# Mutating a nanobody against a tetratricopeptide repeat protein

The starting design is a 120-residue nanobody that lies across a mostly helical face of its target, a tetratricopeptide repeat protein from Lactobacillales. All structures here are computed, and each outcome reflects how a predicted interface is rated, not an experiment.

Target sequence: MDEKLRQAWQLFSEGQVAQAKKLVAADFNLLTCEDDQLLNFMGYVKLVEQDYEGAIQIYQRLLTVAKKQSANELEHIAWHQLAMVYREIKQYEQALILIEKERTIIEHYFADDSLKKSSQ

Starting nanobody: QVQLQESGGGLVQPGGSLRLSCTASESLYHFFQVGWYRQISGKERELVARIWGPFTYTDYSDSVKGRFTITRDNTKNTVYLQMNSLKRGDTAVYYCNASPVRNQQIDEIWGQGTQVTVSS

Predicted structure:
């Protein structure tokens, strides 16, 4: 997977999004994927495609995976990415709700002021 | 306009170390990749190191693997390149690079470059 994902990111960065997506398509199932790196990649694919409903589904899956694993670092990132999607579709009140959820994770589990500043 | 500002270049002896910094004018979470390229005189610009997505997945060129480390500080919107065991072949202009996804487009933003010279 690492080499396929490296190649997919390279194609993606060059604007070859369809080729990048096809390269990992056989390894991706939204309902069962637990690979945070692949989920992250597919989230950006959905954003470029303007498939915002798809992007939300990806980051909701990432959130589910993070909560299942009690992975606080992953969870705050999932909340941040969800907020970013809602901001892109101009649902600003929803985006604020989501960023506040990220802030709560940071404040309770990462008592480092540096993380708090970056989430704002 | 998003801006990237590099610093930390200079003259160093073979075997020495330098740390490059790249500060972005907005949150690093807005970029699907942040990283460093270099241009050795007479050659094309080449990848040195990058971070994919909001996670810590990193990618290094073979020529620097094990010697260079890319990291980030989200509170300062800064990406670092720690360069150890420097060789004369590392002499180059080093460029910070970051890529947002905006309006269905994958964009690419470059810093102005910082010179690293490895010489005795």
């Amino acid at each position: 997977m690492d080499e396929k994902l490296r190649q997919a990111w390279q194609l993606f960065s060059e604007g070859q999004v369809a080729q990048a997506k096809k390269l990992v398509a056989a390894d991706f199932n939204l309902l069962t994927c637990e690979d945070d790196q692949l989920l992250n990649f597919m989230g950006y694919v959905k954003l470029v495609e303007q498939d915002y409903e798809g992007a939300i589904q990806i980051y909701q899956r990432l959130l589910t995976v993070a909560k299942k694993q009690s992975a606080n670092e992953l969870e705050h990132i999932a909340w941040h990415q969800l907020a970013m999607v809602y901001r892109e579709i101009k649902q600003y009140e929803q985006a604020l709700i989501l960023i506040e959820k990220e802030r709560t994770i940071i404040e309770h589990y990462f008592a480092d002021d540096s993380l708090k500043k970056s989430s704002q | 306009q998003v801006q990237l500002q590099e610093s930390g270049g200079g003259l160093v002896q073979p075997g020495g170390s330098l740390r490059l910094s790249c500060t972005a004018s907005e949150s690093l979470y807005h970029f699907f990749q942040v990283g460093w390229y270099r241009q050795i005189s007479g050659k094309e610009r080449e990848l040195v190191a990058r971070i994919w997505g909001p996670f810590t997945y990193t990618d290094y060129s073979d020529s620097v693997k094990g010697r260079f480390t890319i990291t980030r500080d989200n509170t300062k919107n800064t990406v670092y390149l720690q360069m150890n065991s420097l060789k004369r072949g590392d002499t180059a202009v080093y460029y910070c690079n970051a890529s947002p996804v905006r309006n269905q487009q994958i964009d690419e933003i470059w810093g102005q470059g910082t010179q690293v010279t490895v010489s005795s």

Numbering runs sequentially along each chain, not by an antibody scheme. In CDR1, Y29 rests on target H80, and F32 on target W9, F12, S13 and Y44. In CDR2, W52 and Y57 flank target W9, P54 and F55 lie by target N40 and I77, and R50 and D59 make polar contacts with target Q10 and R6, respectively. In CDR3, V101, Q104 and I106 cover the area around target V48.

Each trial mutates the best design so far, the parent, and is compared with it. Residues belong to the nanobody unless assigned to the target.

## Trial 1: P54L

P54, in CDR2, packs against target N40, Y44 and I77. Its replacement by leucine is computed to be favorable and is carried forward. L54 retains target N40 and I77, and Y57 now reaches target L5. Removing proline's backbone constraint may let the loop settle more comfortably.

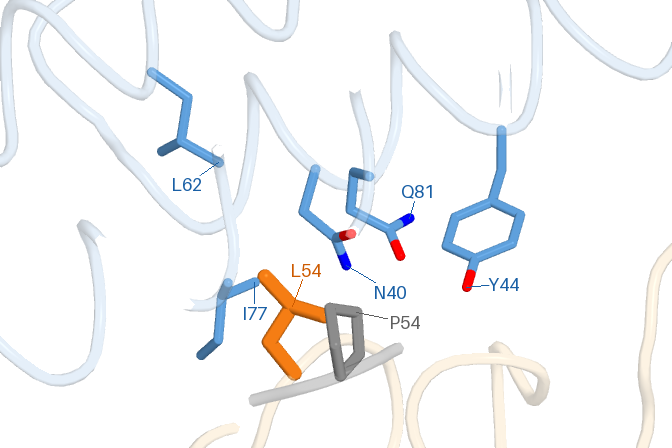
P54L near target N40, Y44 and I77, with the old side chain gray, the new one orange and target residues blue. Only one of the repeated predictions is pictured each time, with dashes for its possible hydrogen bonds; only those that persist from model to model count as bonds in the text.

## Trial 2: S27N, W52L, L54I and Y57R

S27 grazes target H80, W52 covers target W9, Q10 and S13, and L54 meets target N40 and I77. Y57 lies along target D2, L5 and R6, with hydrogen bonds to their helix backbone. The four mutations underperform badly in silico, leaving no reliable pose. Losing two aromatics and placing arginine beside target R6 are plausible causes, though neither is isolated.

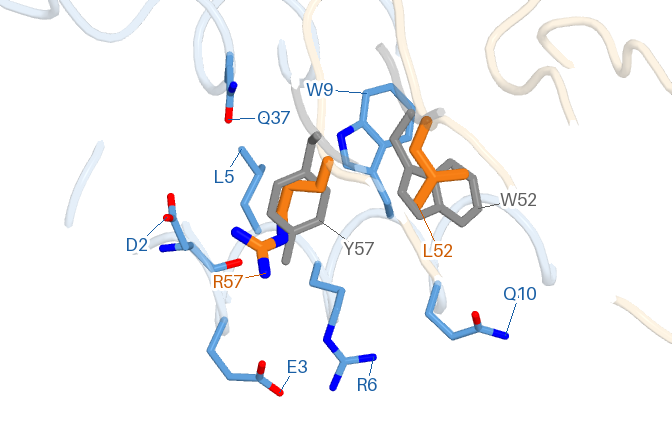
Y57R and W52L near target D2, L5, R6, W9 and Q10.

## Trial 3: W52F

The indole of W52 spans target W9, Q10 and S13. Substituting phenylalanine is predicted to destabilize the complex. The smaller ring gives up target Q10, and the pose shifts: CDR1 gains contacts, but Q104 leaves target Q50 and I106 leaves target F12. In this parent, tryptophan may help position the whole nanobody.

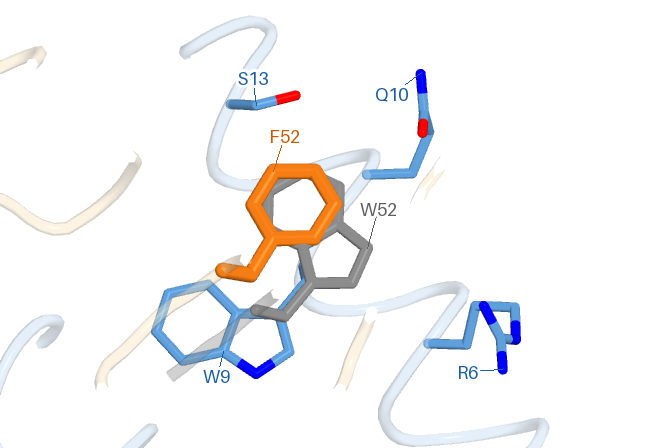
W52F beside target R6, W9, Q10 and S13.

## Trial 4: Y29L

Y29 packs on target H76, I77 and H80, while its backbone hydrogen-bonds to target Y44. Leucine here is computed to be unfavorable. The nanobody adopts a different pose in which L29 has no persistent partner, suggesting that the tyrosine helps seat this version of CDR1.

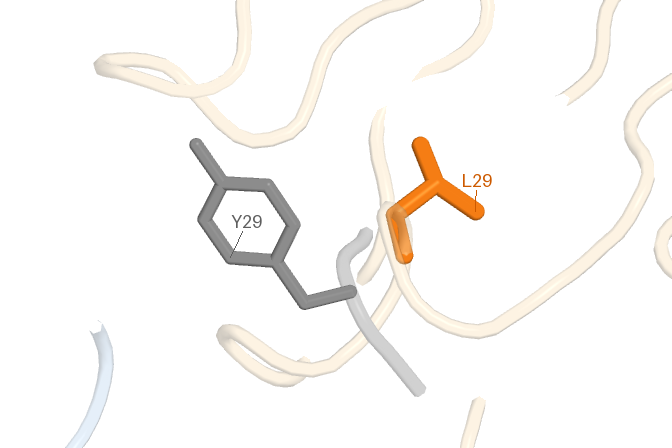
Y29L, with the old nanobody laid onto the new pose and no target residue close enough to draw.

## Trial 5: V34L

V34, in CDR1, makes no lasting contact with the target. The leucine variant outperforms in silico and becomes the parent. L34 is equally uninvolved, and F55 loses target I77, so the contacts do not explain the gain. Packing within the nanobody may be responsible.

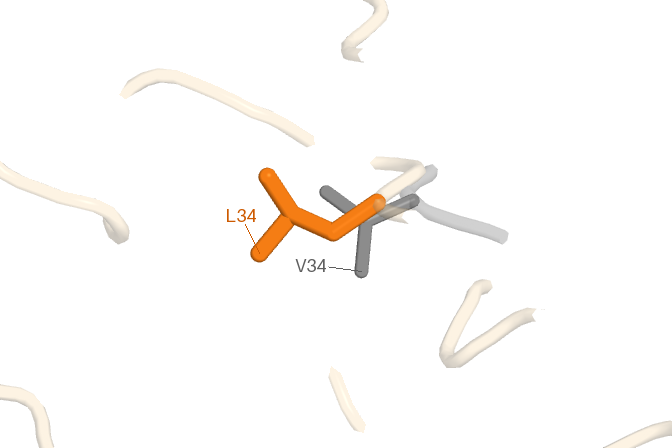
V34L, with no target residue close enough to draw.

## Trial 6: I106Q

I106, in CDR3, rests against target F12. Changing it to glutamine is predicted to destabilize the complex severely. Q106 only skims target F12, S13, V17 and V48, while V101 loses target F12 and Q104 loses target Q50 and Y52. A polar amide probably suits this largely nonpolar patch poorly, unsettling the rest of the loop.

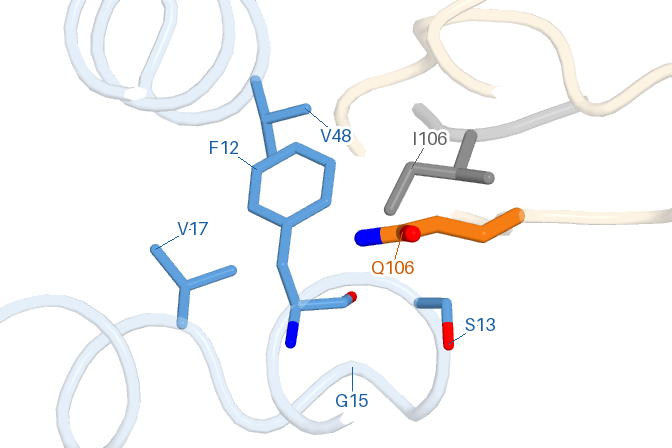
I106Q near target F12, S13, V17 and V48.

## Trial 7: W52F and S99K

W52 now packs on target W9 and Q10, and S99, in CDR3, has no regular partner. Together the mutations are computed to be favorable, and both are kept. F52 lies against target R6 and W9, and K99 just reaches target S13. New hydrogen bonds join the G53 backbone to target Q37 and Q104 to target E88. Since W52F alone underperformed, its effect apparently depends on context, whether K99, L34 or both.

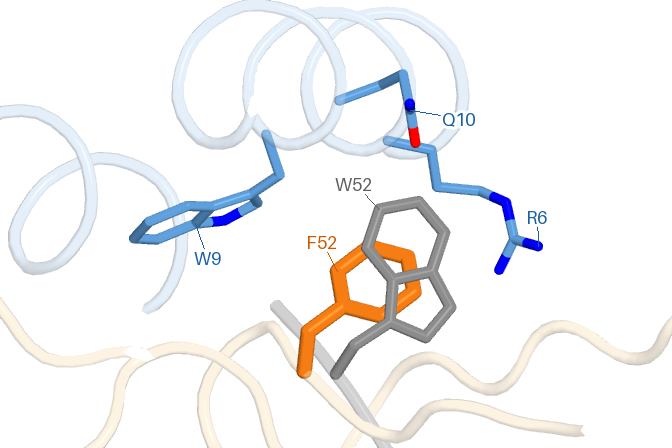
W52F beside target R6, W9 and Q10.

## Trial 8: F52W, G53S, Y57W and Q104R

F52 and Y57 share target R6 and W9, the G53 backbone bonds to target Q37, and Q104 contacts target Q50, Y52 and E88. This combination underperforms in silico. Both tryptophans pack on target W9 and S53 bonds to target N40, but R104 retains only target Q50. Hydrogen bonds from position 57 to target D2 and from T58 to target R6 also disappear. The lost polar contacts may outweigh the added bulk.

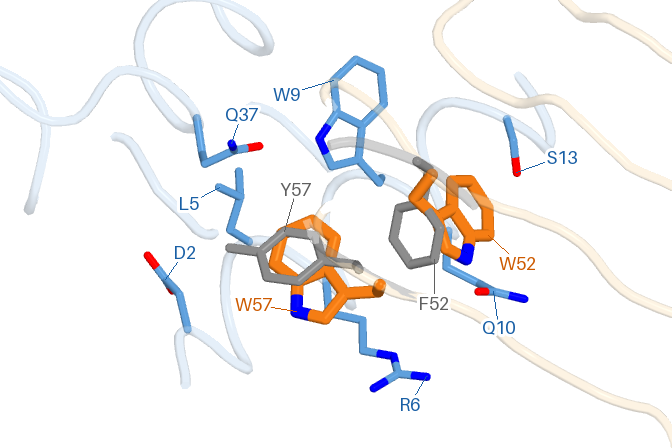
Y57W and F52W near target L5, R6, W9, Q10 and S13.

## Trial 9: F31W

F31, in CDR1, brushes target Y44. Enlarging it to tryptophan is computed to be unfavorable. W31 comes no closer, while G53 and L54 lose target Q37 and L54 also loses target N40. The larger ring may disturb neighboring CDR2 without adding useful packing.

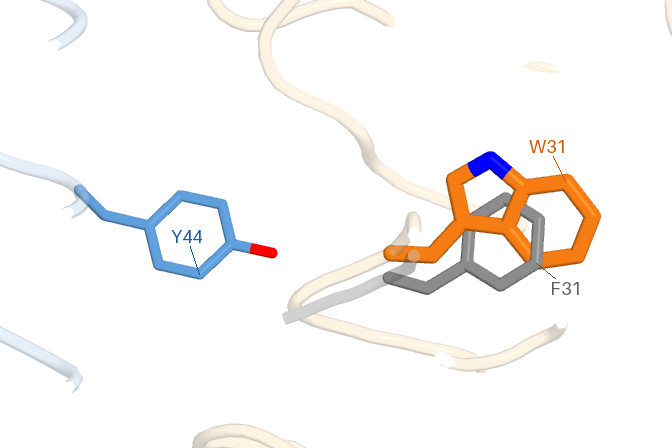
F31W beside target Y44.

## Trial 10: Y29T, F32W, T58Y and K99Q

Y29 bonds to target E73 and packs on target H76, I77 and H80, while F32 covers target W9, F12, S13 and Y44. The T58 backbone bonds to target R6, and K99 grazes target S13. In silico, the variant underperforms by a wide margin. W32 keeps the same partners, but T29 loses target E73 and H76, Y58 loses the backbone bond, and Q99 makes no stable contact. These losses may be cumulative.

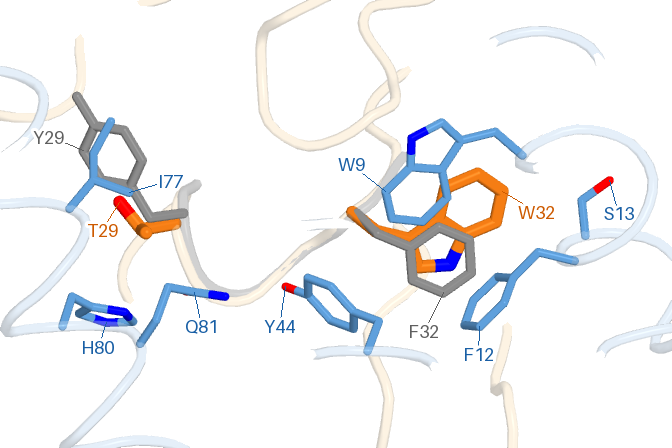
Y29T and F32W near target W9, F12, Y44, I77 and H80.

## Trial 11: H30D

H30, in CDR1, hydrogen-bonds to target R87. Aspartate in its place is predicted to destabilize the complex. D30 bonds to target H80 instead, forming no salt bridge with the arginine, and G53 loses target Q37. In this loop, the carboxylate may be poorly placed to use the nearby positive charge.

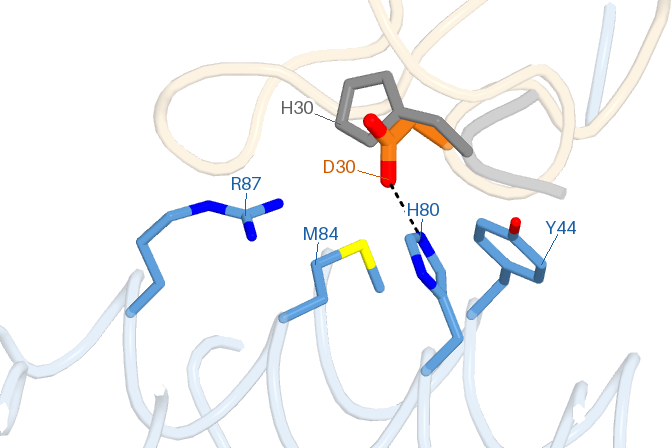
H30D near target H80, M84 and R87.

## Trial 12: Y29G

Y29 contacts target E73, H76, I77 and H80. Removing its side chain is computed to be unfavorable. G29 makes backbone hydrogen bonds to target Y44 and Q81, but these apparently do not compensate for the lost packing and added flexibility.

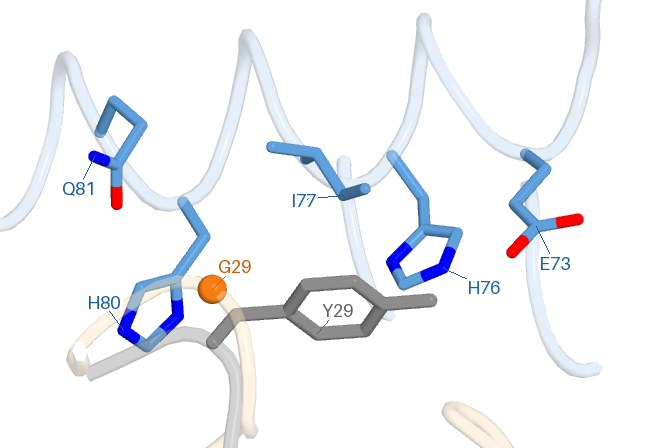
Y29G near target E73, H76, I77, H80 and Q81.

## Trial 13: Y29L, H30D, Y57F and Q104A

Y29 lies by target H80, H30 bonds to target R87, Y57 bonds to target D2, and Q104 bonds to target Y52 and E88. The set is predicted to stabilize the complex, and all four mutations pass to the new parent.

L29 packs on target H80, while D30 both bonds to that histidine and forms a salt bridge with target R87. F57 preserves the packing on target D2, L5, R6 and W9 without a hydroxyl, and A104 fits against target V48 and Q50. Y29L and H30D each underperformed alone. The smaller leucine may let the aspartate reach the arginine, but the other two mutations could equally account for the gain.

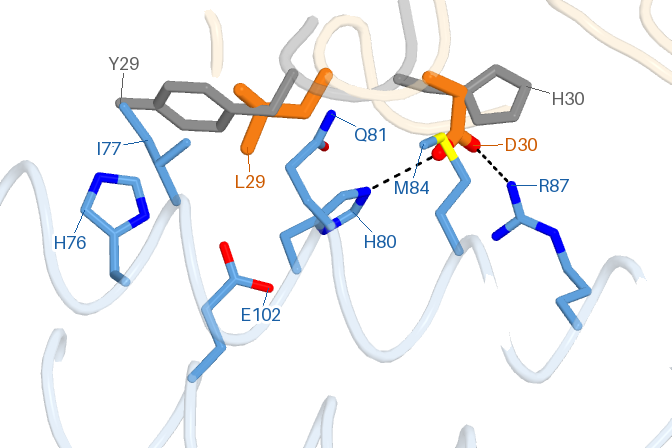
Y29L and H30D near target I77, H80, M84 and R87.

## Trial 14: F52N and K99Q

F52 packs on target R6 and W9, and K99 now hydrogen-bonds to target S13. The pair is computed to be strongly unfavorable. N52 keeps only target W9, Q99 disengages, and the pose shifts, breaking contacts in CDR1 and CDR3. Either the missing ring or the missing lysine could be responsible.

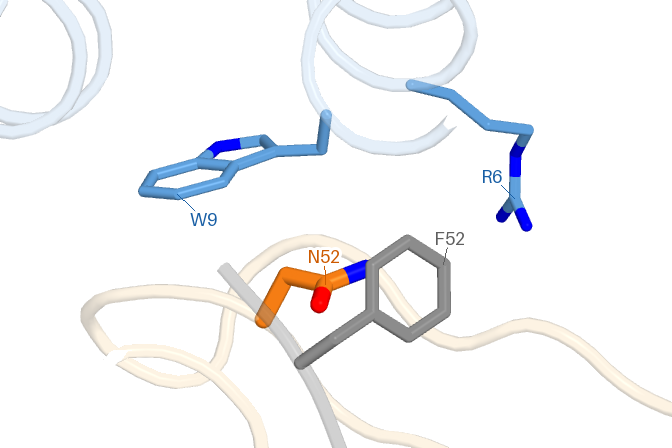
F52N beside target R6 and W9.

## Trial 15: A104S

A104 sits against target V48 and Q50. Serine performs about equally in silico, so alanine stays. S104 adds hydrogen bonds to target L47, Y52 and E88, while V101 loses target L47. The new bonds may merely replace ones otherwise made with water.

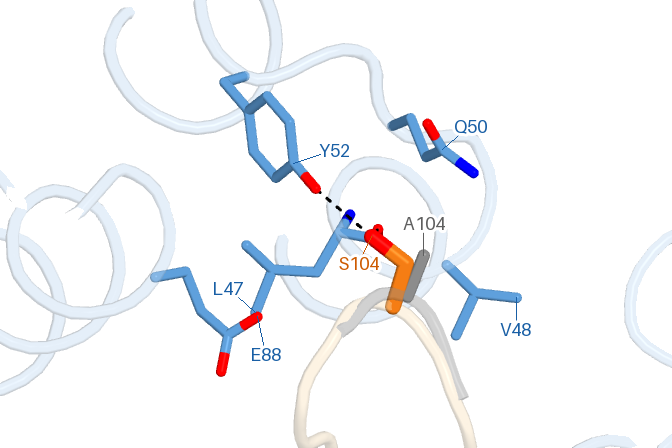
A104S among target L47, V48, Q50, Y52 and E88.

## Trial 16: F52Y

F52 lies against target R6 and W9. Adding a hydroxyl is computed to be roughly neutral, and the parent is unchanged. The tyrosine keeps its ring on target W9 and trades packing on target R6 for a hydrogen bond, apparently an even exchange.

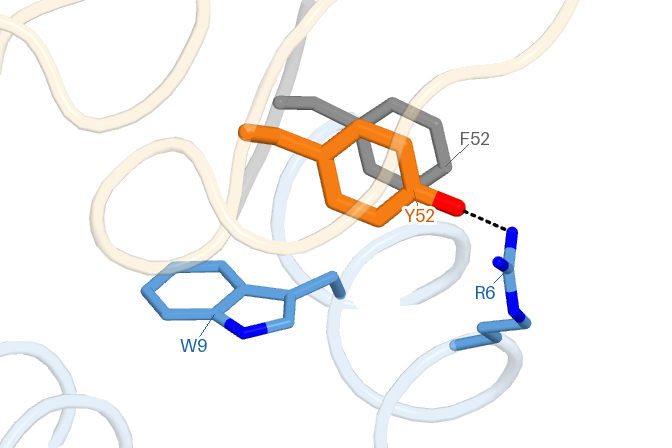
F52Y beside target R6 and W9.

## Trial 17: Q33T

Q33, in CDR1, hydrogen-bonds to target S13. Threonine is predicted to destabilize the complex greatly. T33 finds no steady partner, and the nanobody takes a different pose. The short, branched side chain probably cannot span the gap that glutamine bridges.

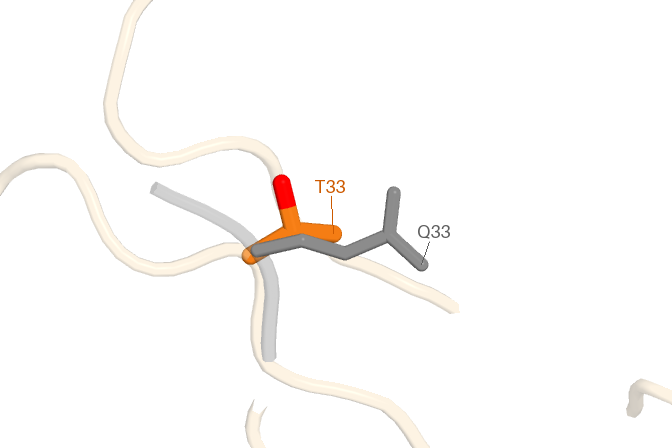
Q33T, with the old nanobody laid onto the new pose and no target residue close enough to draw.

## Trial 18: S27T, F32L, R50F and R102K

S27 and R102 lightly touch target H80 and E88, respectively. F32 covers target W9, F12, S13 and Y44, and R50 bonds to target Q10. The variant underperforms heavily in silico. The pose shifts, L32 retains only target Y44, and F50 packs on target S13 without the hydrogen bond. T27 remains marginal and K102 disengages. Lost packing at position 32 is a likely contributor, though not separable from the rest.

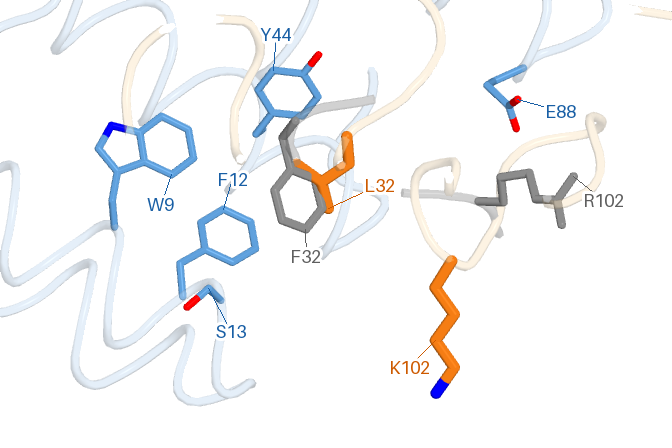
F32L and R102K near target W9, F12, S13, Y44 and E88.

## Trial 19: R102G

R102, in CDR3, makes only glancing contact with target E88. Its mutation to glycine is computed to be highly unfavorable. The nanobody binds in a different modelled pose, with G102 faintly touching target N40 and I77. So slight a lost contact hardly explains this; glycine may loosen the loop.

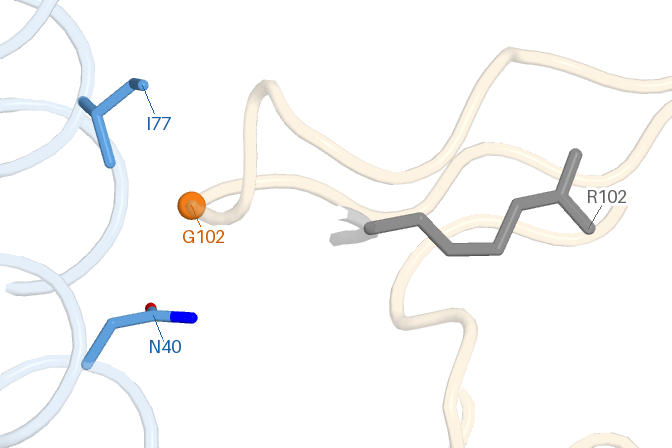
R102G near target N40 and I77, with the old nanobody laid onto the new pose.

## The final design

The best design comes from trial 13 and carries Y29L, H30D, V34L, W52F, P54L, Y57F, S99K and Q104A. It far outperforms the start in silico, and its interface is predicted with confidence.

Final nanobody: QVQLQESGGGLVQPGGSLRLSCTASESLLDFFQLGWYRQISGKERELVARIFGLFTFTDYSDSVKGRFTITRDNTKNTVYLQMNSLKRGDTAVYYCNAKPVRNAQIDEIWGQGTQVTVSS

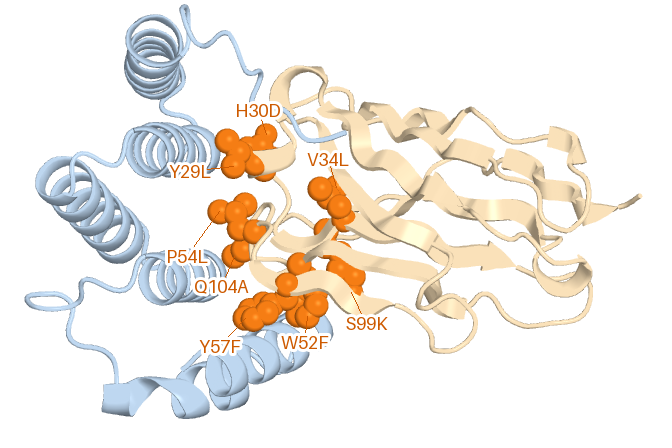
The final complex, with the target pale blue, the nanobody pale orange and side chains that differ from the start as orange spheres.

## What the predictions favor against this target

The predictions favor aromatic rings at positions 32, 52 and 57 around target W9, with phenylalanine and tyrosine comparable at 52. Nonpolar V101 and I106 cover target F12, with V101 extending to target Y44, L47 and V48. Leucine suits positions 54 and 34, and a small residue suffices at 104.

Polar contacts border this packing: Q33 and K99 with target S13, R50 with target Q10, and D59 and the T58 backbone with target R6. D30 engages target H80 and R87, but it and L29 are favored only within the combination that includes F57 and A104.

The predictions argue against glutamine at 106, threonine at 33, tryptophan at 31 and glycine at 29 or 102. Combinations that remove the ring at 32 or 52, or the lysine at 99, also fare poorly. Additional hydrogen bonds alone do not ensure a predicted gain, and a mutation's effect can depend on the mutations that accompany it.